Q: What is the target?

A: It is the RovC-like DNA binding domain-containing protein from Alphaproteobacteria, annotated as a T6SS transcription factor. The sequence used here may be just one domain of it.

Q: What are the starting sequences?

The target: MPKPELNPEIVEDVPWSETITDYDERHLIVYLRLLDAVAAGASDEAMSRIVLGIDPAREAERSRNALASHLRRARWMSDNGYRHLLTTGAH

The starting design, a 65-residue minibinder: PPMTVDEVFEEIDRLAEELGAEEFERAAVEVVRDFLENFDGSPEQKKEHGNRLALYVRIQLARKQ

This is the structural model for those sequences.
């Protein structure tokens, strides 16, 4: 199983699957940093620049697409990947 | 008094340093569950904290394996 990377390569469209992928495993830290940034009220531009390493002033379309796909995947991961393990009680 | 979310992140770090992967996972899940069960903020904050903590436990577990 791949280990989480601090600075993994960022694709524009996260490979979508109903299961956790090797891409997801390498990008767990990216997903967490994005969710942290959302909770802190960071702008899309700041998240793209600081977390994804994509300059929205130079690569506006890639920035928007990459941020949207990674945020969508991070939320899915939390709802379907590990939240079940941590929030499963009797009900 | 109840732990803050920052204190829970710190506790997960401590558990990861002290325990092997299996014991860490069990202890970390229990700490997070207890925090969320006692969390008195909004449902939106509870979901956000749960999501972040779940990912953090997975990250730390992956680093131990």
């Amino acid at each position: 199983m791949p280990k989480p990377e601090l600075n993994p390569e960022i694709v524009e469209d996260v490979p979508w699957s109903e299961t956790i992928t090797d891409y997801d495993e390498r990008h767990l830290i990216v997903y967490l940093r994005l969710l942290d940034a959302v909770a802190a009220g960071a702008s899309d531009e700041a998240m793209s620049r600081i977390v994804l390493g994509i300059d929205p002033a130079r690569e506006a379309e890639r920035s928007r697409n990459a941020l949207a796909s990674h945020l969508r995947r991070a939320r899915w991961m939390s709802d379907n990947g590990y939240r079940h393990l941590l929030t499963t009680g009797a009900h | 008094p109840p732990m803050t979310v920052d204190e829970v992140f710190e506790e997960i770090d401590r558990l990861a340093e002290e325990l092997g992967a299996e014991e860490f996972e069990r202890a970390a899940v229990e700490v997070v569950r207890d925090f969320l069960e006692n969390f008195d903020g909004s449902p939106e904050q509870k979901k956000e904290h749960g999501n972040r903590l779940a990912l953090y436990v997975r990250i730390q577990l992956a680093r131990k394996q």

Where does one meet the other?

A: The site is mostly helical, taking in the target's stretch from E25 to A39, another from M77 to G89, and the loop near its N-terminus. The binder presents its third helix, with support from its second. All structures here are computed, and every binding outcome is a prediction from a modeled interface, not a measurement.

Q: Is the interaction with the target likely to be reinforced by R58F together with R63Q?

A: No, it is likely undermined. Both positions are on the binder's third helix. In the starting design, R58 forms a salt bridge with the target's E25, lies against L28 and Y82, and hydrogen bonds to Y82, while R63 only grazes K3 and I29. The mutant cannot be placed reliably on the target. Phenylalanine offers neither the charge nor the hydrogen bonding of R58, which may matter, but the edits are not tested apart. The starting design remains the current lead.

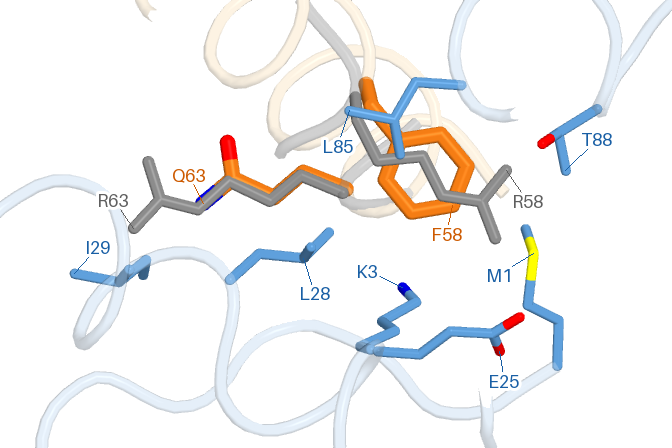
R58F and R63Q near the target's K3, E25, L28 and I29, with old side chains in gray, new ones in orange and target residues in blue. These views use one predicted model apiece and draw its polar contacts as dashes; the description keeps to bonds found in a majority of the models.

Q: Is the mutant with A21P and V32F predicted to bind the target worse?

A: No, far better. Both edits are in the binder's second helix. Position 21 makes no lasting target contact as alanine or proline. V32 touches the target's L86, whereas F32 reaches Y82, L85 and L86, a hydrophobic patch well suited to an aromatic ring.

Nearby, the binder's K47 settles against the target's Y82, A54 against G81 and V57 against L85. The binder's R58 gives up its salt bridge with E25 and now hydrogen bonds to N80. R52 stops packing against the target's D36, and A62 loses its backbone hydrogen bond to K3. F32 is the more obvious explanation for the gain, though a contribution from the proline cannot be excluded. Both edits carry forward in what is now the current lead.

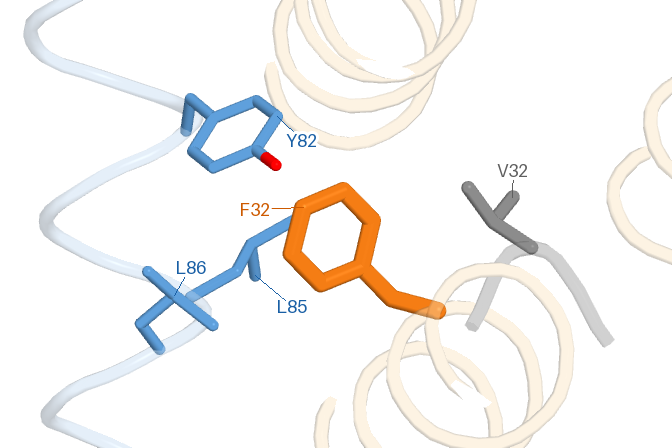
V32F beside the target's Y82, L85 and L86.

Q: Compare the K46R and V57Q mutant with the current lead: which is expected to bind more tightly?

A: The current lead, by a wide margin. On the binder's third helix, K46 only brushes the target's Y82, and R46 holds no contact. V57 rests on the target's L85, which the polar Q57 hardly reaches. The binder's F32 also loses Y82 and L86, and K47 loses Y82. New contacts from V29 to the target's L85 and from Y56 to L32 evidently do not compensate. The pair seems to loosen the hold on the hydrophobic patch.

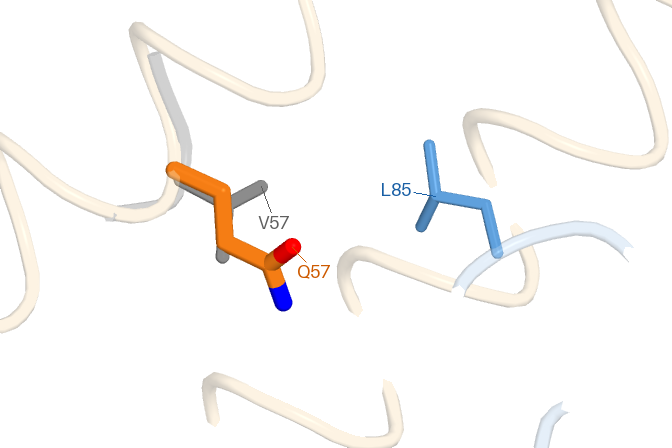
V57Q beside the target's L85.

Q: Is L55F likely to strengthen the interaction?

A: No, it is likely to weaken it greatly. L55 sits in the middle of the binder's third helix, against the target's Y31 and L32. With phenylalanine there, no dependable binding arrangement emerges. Both side chains are hydrophobic, so the probable difficulty is shape: a broad, rigid ring may not fit where leucine does.

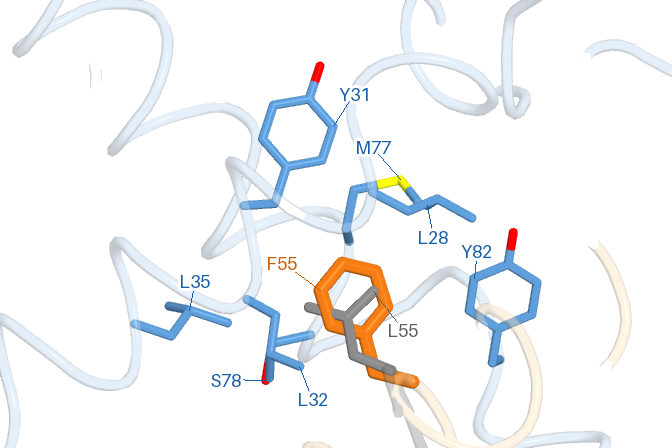
L55F among the target's L28, Y31, L32, L35, M77 and S78.

Q: Is the mutant with F32Y and R58I expected to bind worse?

A: Yes, far worse. In the current lead, F32 covers the target's Y82, L85 and L86, while R58 lies along I20 and L28 and hydrogen bonds to N80. The mutant's position on the target is uncertain. Tyrosine brings a hydroxyl to a largely nonpolar patch, and isoleucine cannot make arginine's hydrogen bond. Either change, or both, could be responsible.

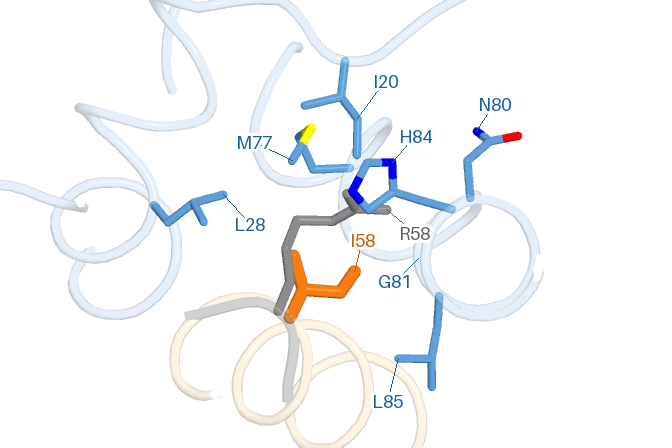
R58I near the target's I20, L28, M77 and N80.

Q: Between the A62L mutant and the current lead, which is predicted to bind more tightly?

A: The current lead, by far. A62, near the end of the binder's third helix, sits against the target's P4. The leucine mutant finds no convincing placement. Alanine's small methyl group allows a close approach to the target's N-terminal loop, and a larger side chain may crowd it.

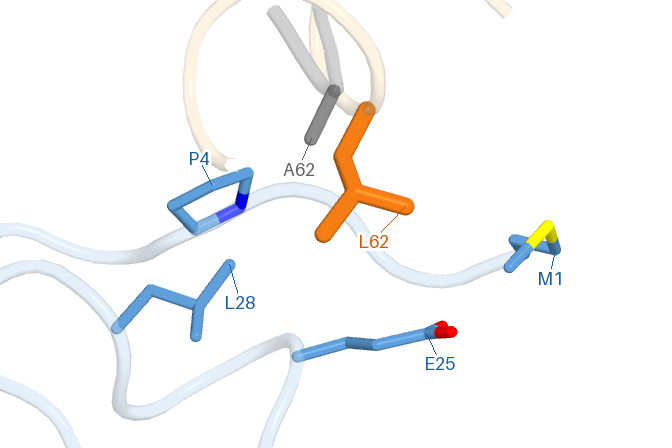
A62L near the target's M1, P4, E25 and L28.

Q: Is the interaction likely to be reinforced by R58V?

A: No, it is likely to be badly undermined. With this edit alone, there is no trustworthy model of the complex, so the position matters in its own right. Arginine offers a long nonpolar stem to the target's I20 and L28 and a polar tip to N80. Valine probably lacks both the reach and the hydrogen bonding needed here.

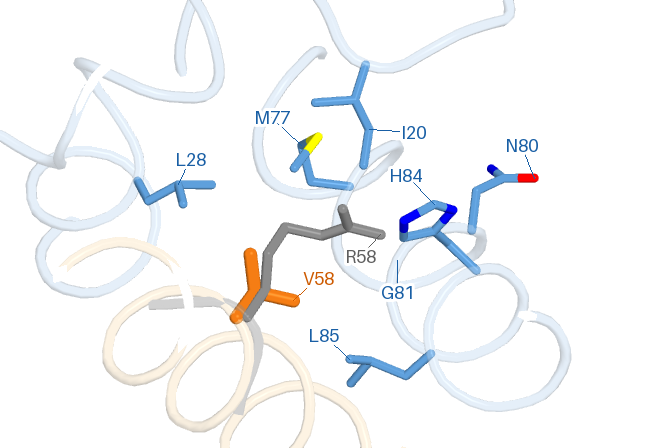
R58V near the target's I20, L28, N80 and G81.

Q: Is the L55I mutant predicted to bind worse?

A: Yes, much worse. Leucine fits against the target's Y31 and L32, but isoleucine only skims L28, L32, L35 and S78. The binder gains a hydrogen bond from N51 to the target's S78 and a salt bridge from R58 to E25. It loses K47's contact with Y82 and R63's backbone hydrogen bond to K3. Isoleucine is the same size as leucine but branches closer to the backbone, which again suggests that this spot selects for shape.

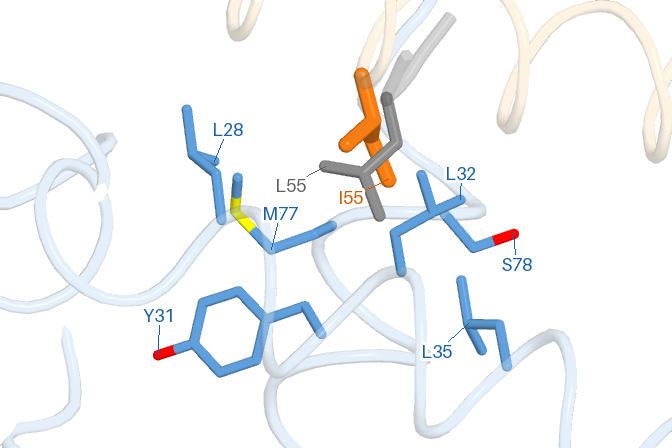
L55I among the target's L28, Y31, L32, L35 and S78.

Q: Compare the E48W and R58K mutant with the current lead: which should bind more tightly in the predictions?

A: The current lead, by a large margin. E48, on the binder's third helix, scarcely meets the target's A39, while W48 lies against both L35 and A39. However, K58 keeps only I20, giving up arginine's contact with L28 and its hydrogen bond to N80. The binder's K47 also leaves Y82. Positive charge alone may be insufficient at position 58, although the tryptophan could share the blame.

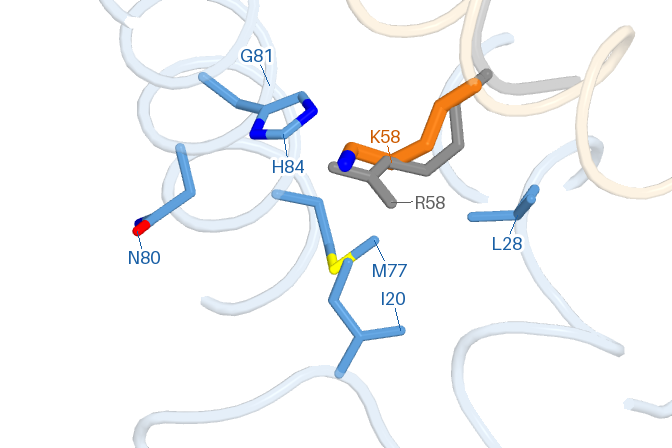
R58K near the target's I20, L28 and N80.

Q: Are F32Y and I59W together likely to reinforce the interaction?

A: No, they are likely to undermine it severely. I59, on the binder's third helix, nestles against the target's L28, I29 and L32, and F32 covers Y82, L85 and L86. The mutant has no reliable docked arrangement. Tryptophan may be too bulky for isoleucine's place, but F32Y is also present, so neither effect is isolated.

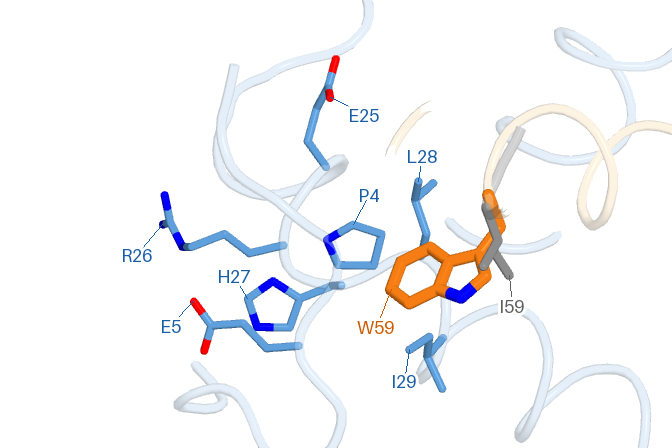
I59W, with the mutant laid onto the earlier design's pose, near the target's P4, E25, L28 and I29.

Q: Is the mutant with F32W and K47M expected to bind worse?

A: Yes, far worse. W32 still reaches the target's Y82, L85 and L86. K47, on the binder's third helix, forms a salt bridge with the target's D79 and leans on Y82, whereas the uncharged M47 keeps neither contact. The binder's L36 also loses Y82, while R58 regains its salt bridge with E25. Losing the lysine is a plausible cost, but this pair does not separate it from the larger ring.

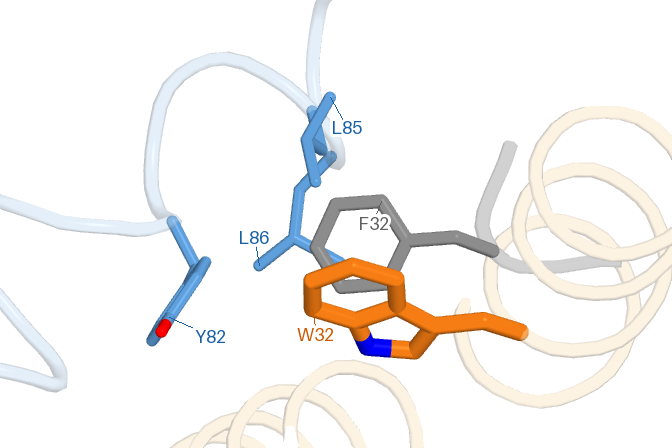
F32W beside the target's Y82, L85 and L86.

Q: Take F32W alone: is that mutant or the current lead predicted to bind more tightly?

A: The current lead, by far. The binder shifts, and W32 retains only L86 of the target's hydrophobic patch. The binder's L36 and K47 come away from Y82, and A54 from G81, although R58 again pairs with E25. Tryptophan seems too large to preserve the fit that phenylalanine allows. Since it is so costly by itself, the previous result cannot be pinned on K47M.

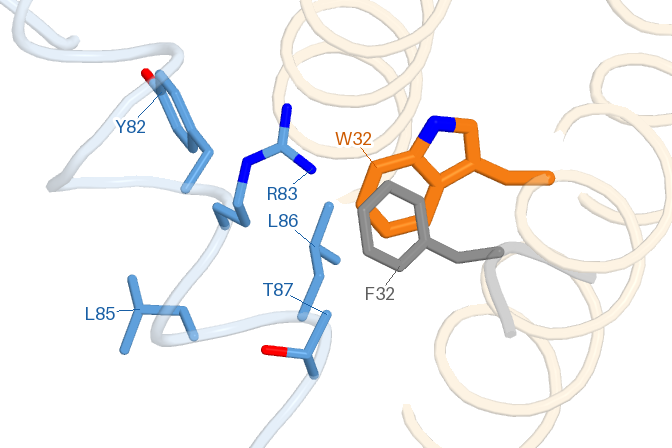
F32W near the target's Y82, R83, L85, L86 and T87.

Q: Is R63P likely to reinforce the interaction?

A: No, it is likely to weaken it sharply. At the end of the binder's third helix, R63 makes a backbone hydrogen bond with the target's K3. P63 makes only glancing contact with M1, P2 and K3. The binder's Q65 also loses its backbone hydrogen bond to K3, and V57 leaves L85. Proline has no backbone NH and restricts the chain's shape, so it may distort this end of the helix.

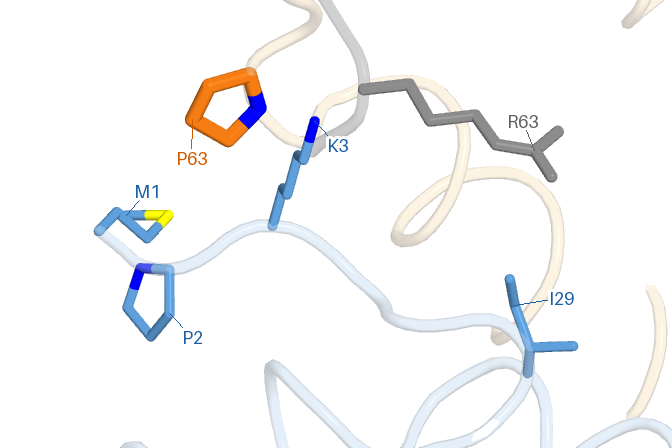
R63P near the target's M1, P2, K3 and I29.

Q: Is the L55V mutant predicted to bind worse?

A: Yes, far worse. V55 touches the target's L32 and S78 but loses leucine's contact with Y31. Valine is shorter and, like isoleucine, branches next to the backbone. With smaller, equal-sized and larger replacements all faring poorly, leucine's particular shape appears to be what suits this spot.

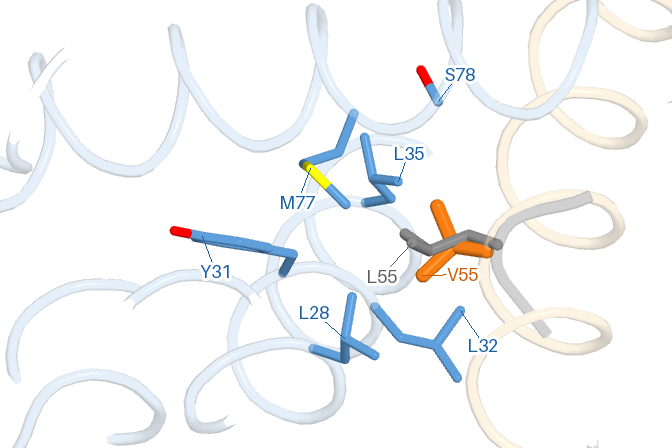
L55V among the target's Y31, L32, L35 and S78.

Q: Compare the Y56R mutant with the current lead: which is expected to bind more tightly?

A: The Y56R mutant. Y56, on the binder's third helix, hardly touches the target's L32, whereas R56 lies against it. One turn away, the binder's R52 gains packing against the target's L35 and D36. Arginine's flexible stem may settle on the leucine more easily than a tyrosine ring does, and let its neighbor fit more closely. Y56R joins A21P and V32F in the current lead.

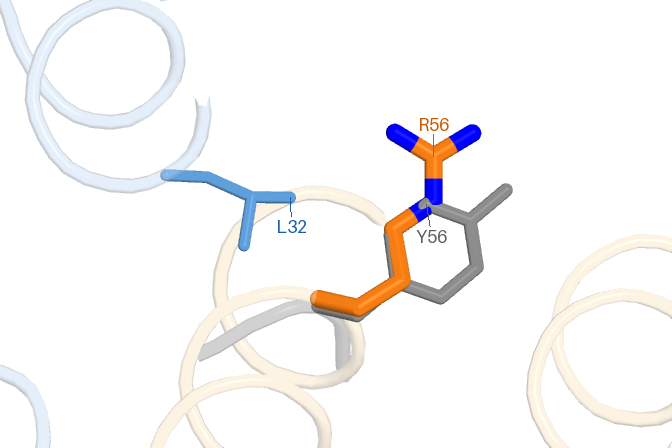
Y56R beside the target's L32.

Q: Is the interaction likely to be reinforced by L55F combined with R58V?

A: No, it is likely to be greatly undermined. In the current lead, L55 is surrounded by the target's Y31, L32, L35, M77 and S78, and R58 touches L28 and hydrogen bonds to N80. The mutant cannot be positioned with confidence. Each edit is costly alone, and there is no sign that shrinking one side chain makes useful room for enlarging the other.

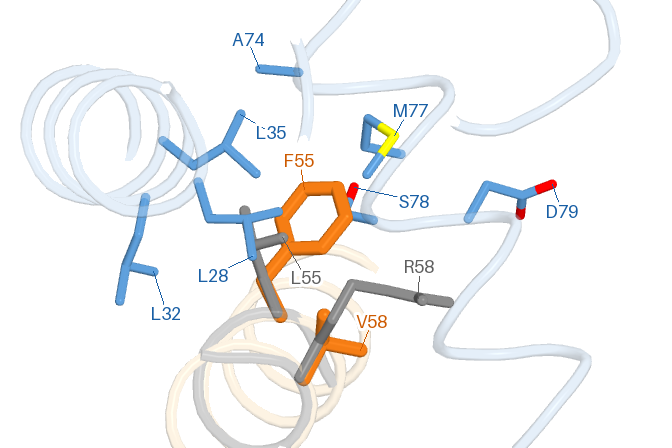
L55F and R58V, with the mutant laid onto the earlier design's pose, near the target's L28, L32, L35, M77 and S78.

Q: Is the mutant with E48Q and A62N predicted to bind worse?

A: Yes, worse. E48 now touches the target's A39 and hydrogen bonds to its backbone, while Q48 keeps the touch without the bond. N62 retains alanine's contact with P4 and adds L28, a hydrogen bond to E25 and a backbone hydrogen bond to K3. Meanwhile, the binder's R58 loses its hydrogen bond to N80. The lost bonds may outweigh the new ones, but the contacts do not settle which edit is at fault.

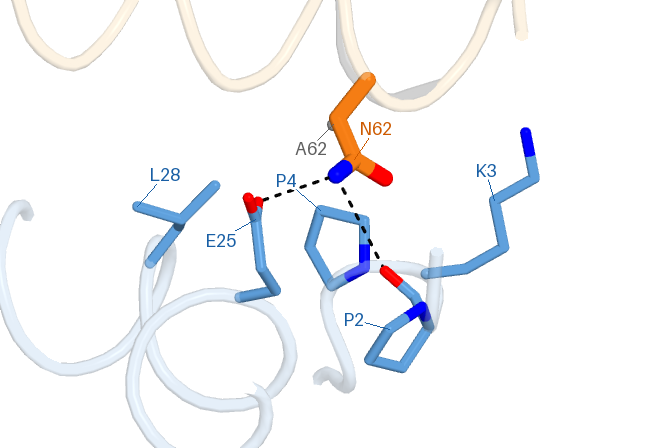
A62N near the target's K3, P4, E25 and L28.

Q: Which design is best overall?

A: The one carrying A21P, V32F and Y56R. It is predicted to bind far better than the starting design, and its interface is modeled with confidence.

Its sequence: PPMTVDEVFEEIDRLAEELGPEEFERAAVEVFRDFLENFDGSPEQKKEHGNRLALRVRIQLARKQ

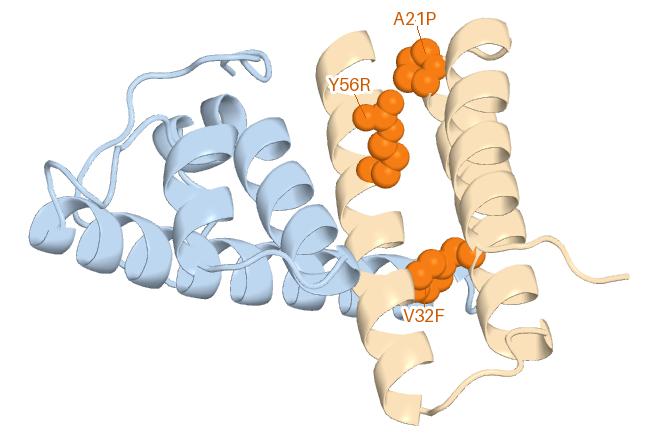
The whole final complex, with the target in pale blue, the binder in pale orange and side chains that differ from the start as orange spheres.

Q: What does this target want from a binder?

A: The predictions favor closely fitted hydrophobic side chains at the center. The binder's L55 sits among the target's Y31, L32, L35, M77 and S78, and its F32 covers Y82, L85 and L86. Its I59 meets L28, I29 and L32, and V57 meets L85, though these two are changed only in paired edits.

Around that core, the predictions favor long side chains with charged tips: the binder's R58 reaching the target's L28 and N80, and R56 lying on L32. The best design also pairs its R52 with the target's D36 and its K47 with D79. Near the target's K3 and P4, a small residue at binder position 62 and an undistorted helix end appear to fit best.

They disfavor phenylalanine, isoleucine or valine at 55, tryptophan at 32, leucine at 62, proline at 63 and valine at 58, and no mutant lacking R58 improves on its parent. Extra bulk or an added polar contact is not enough when the surrounding fit suffers.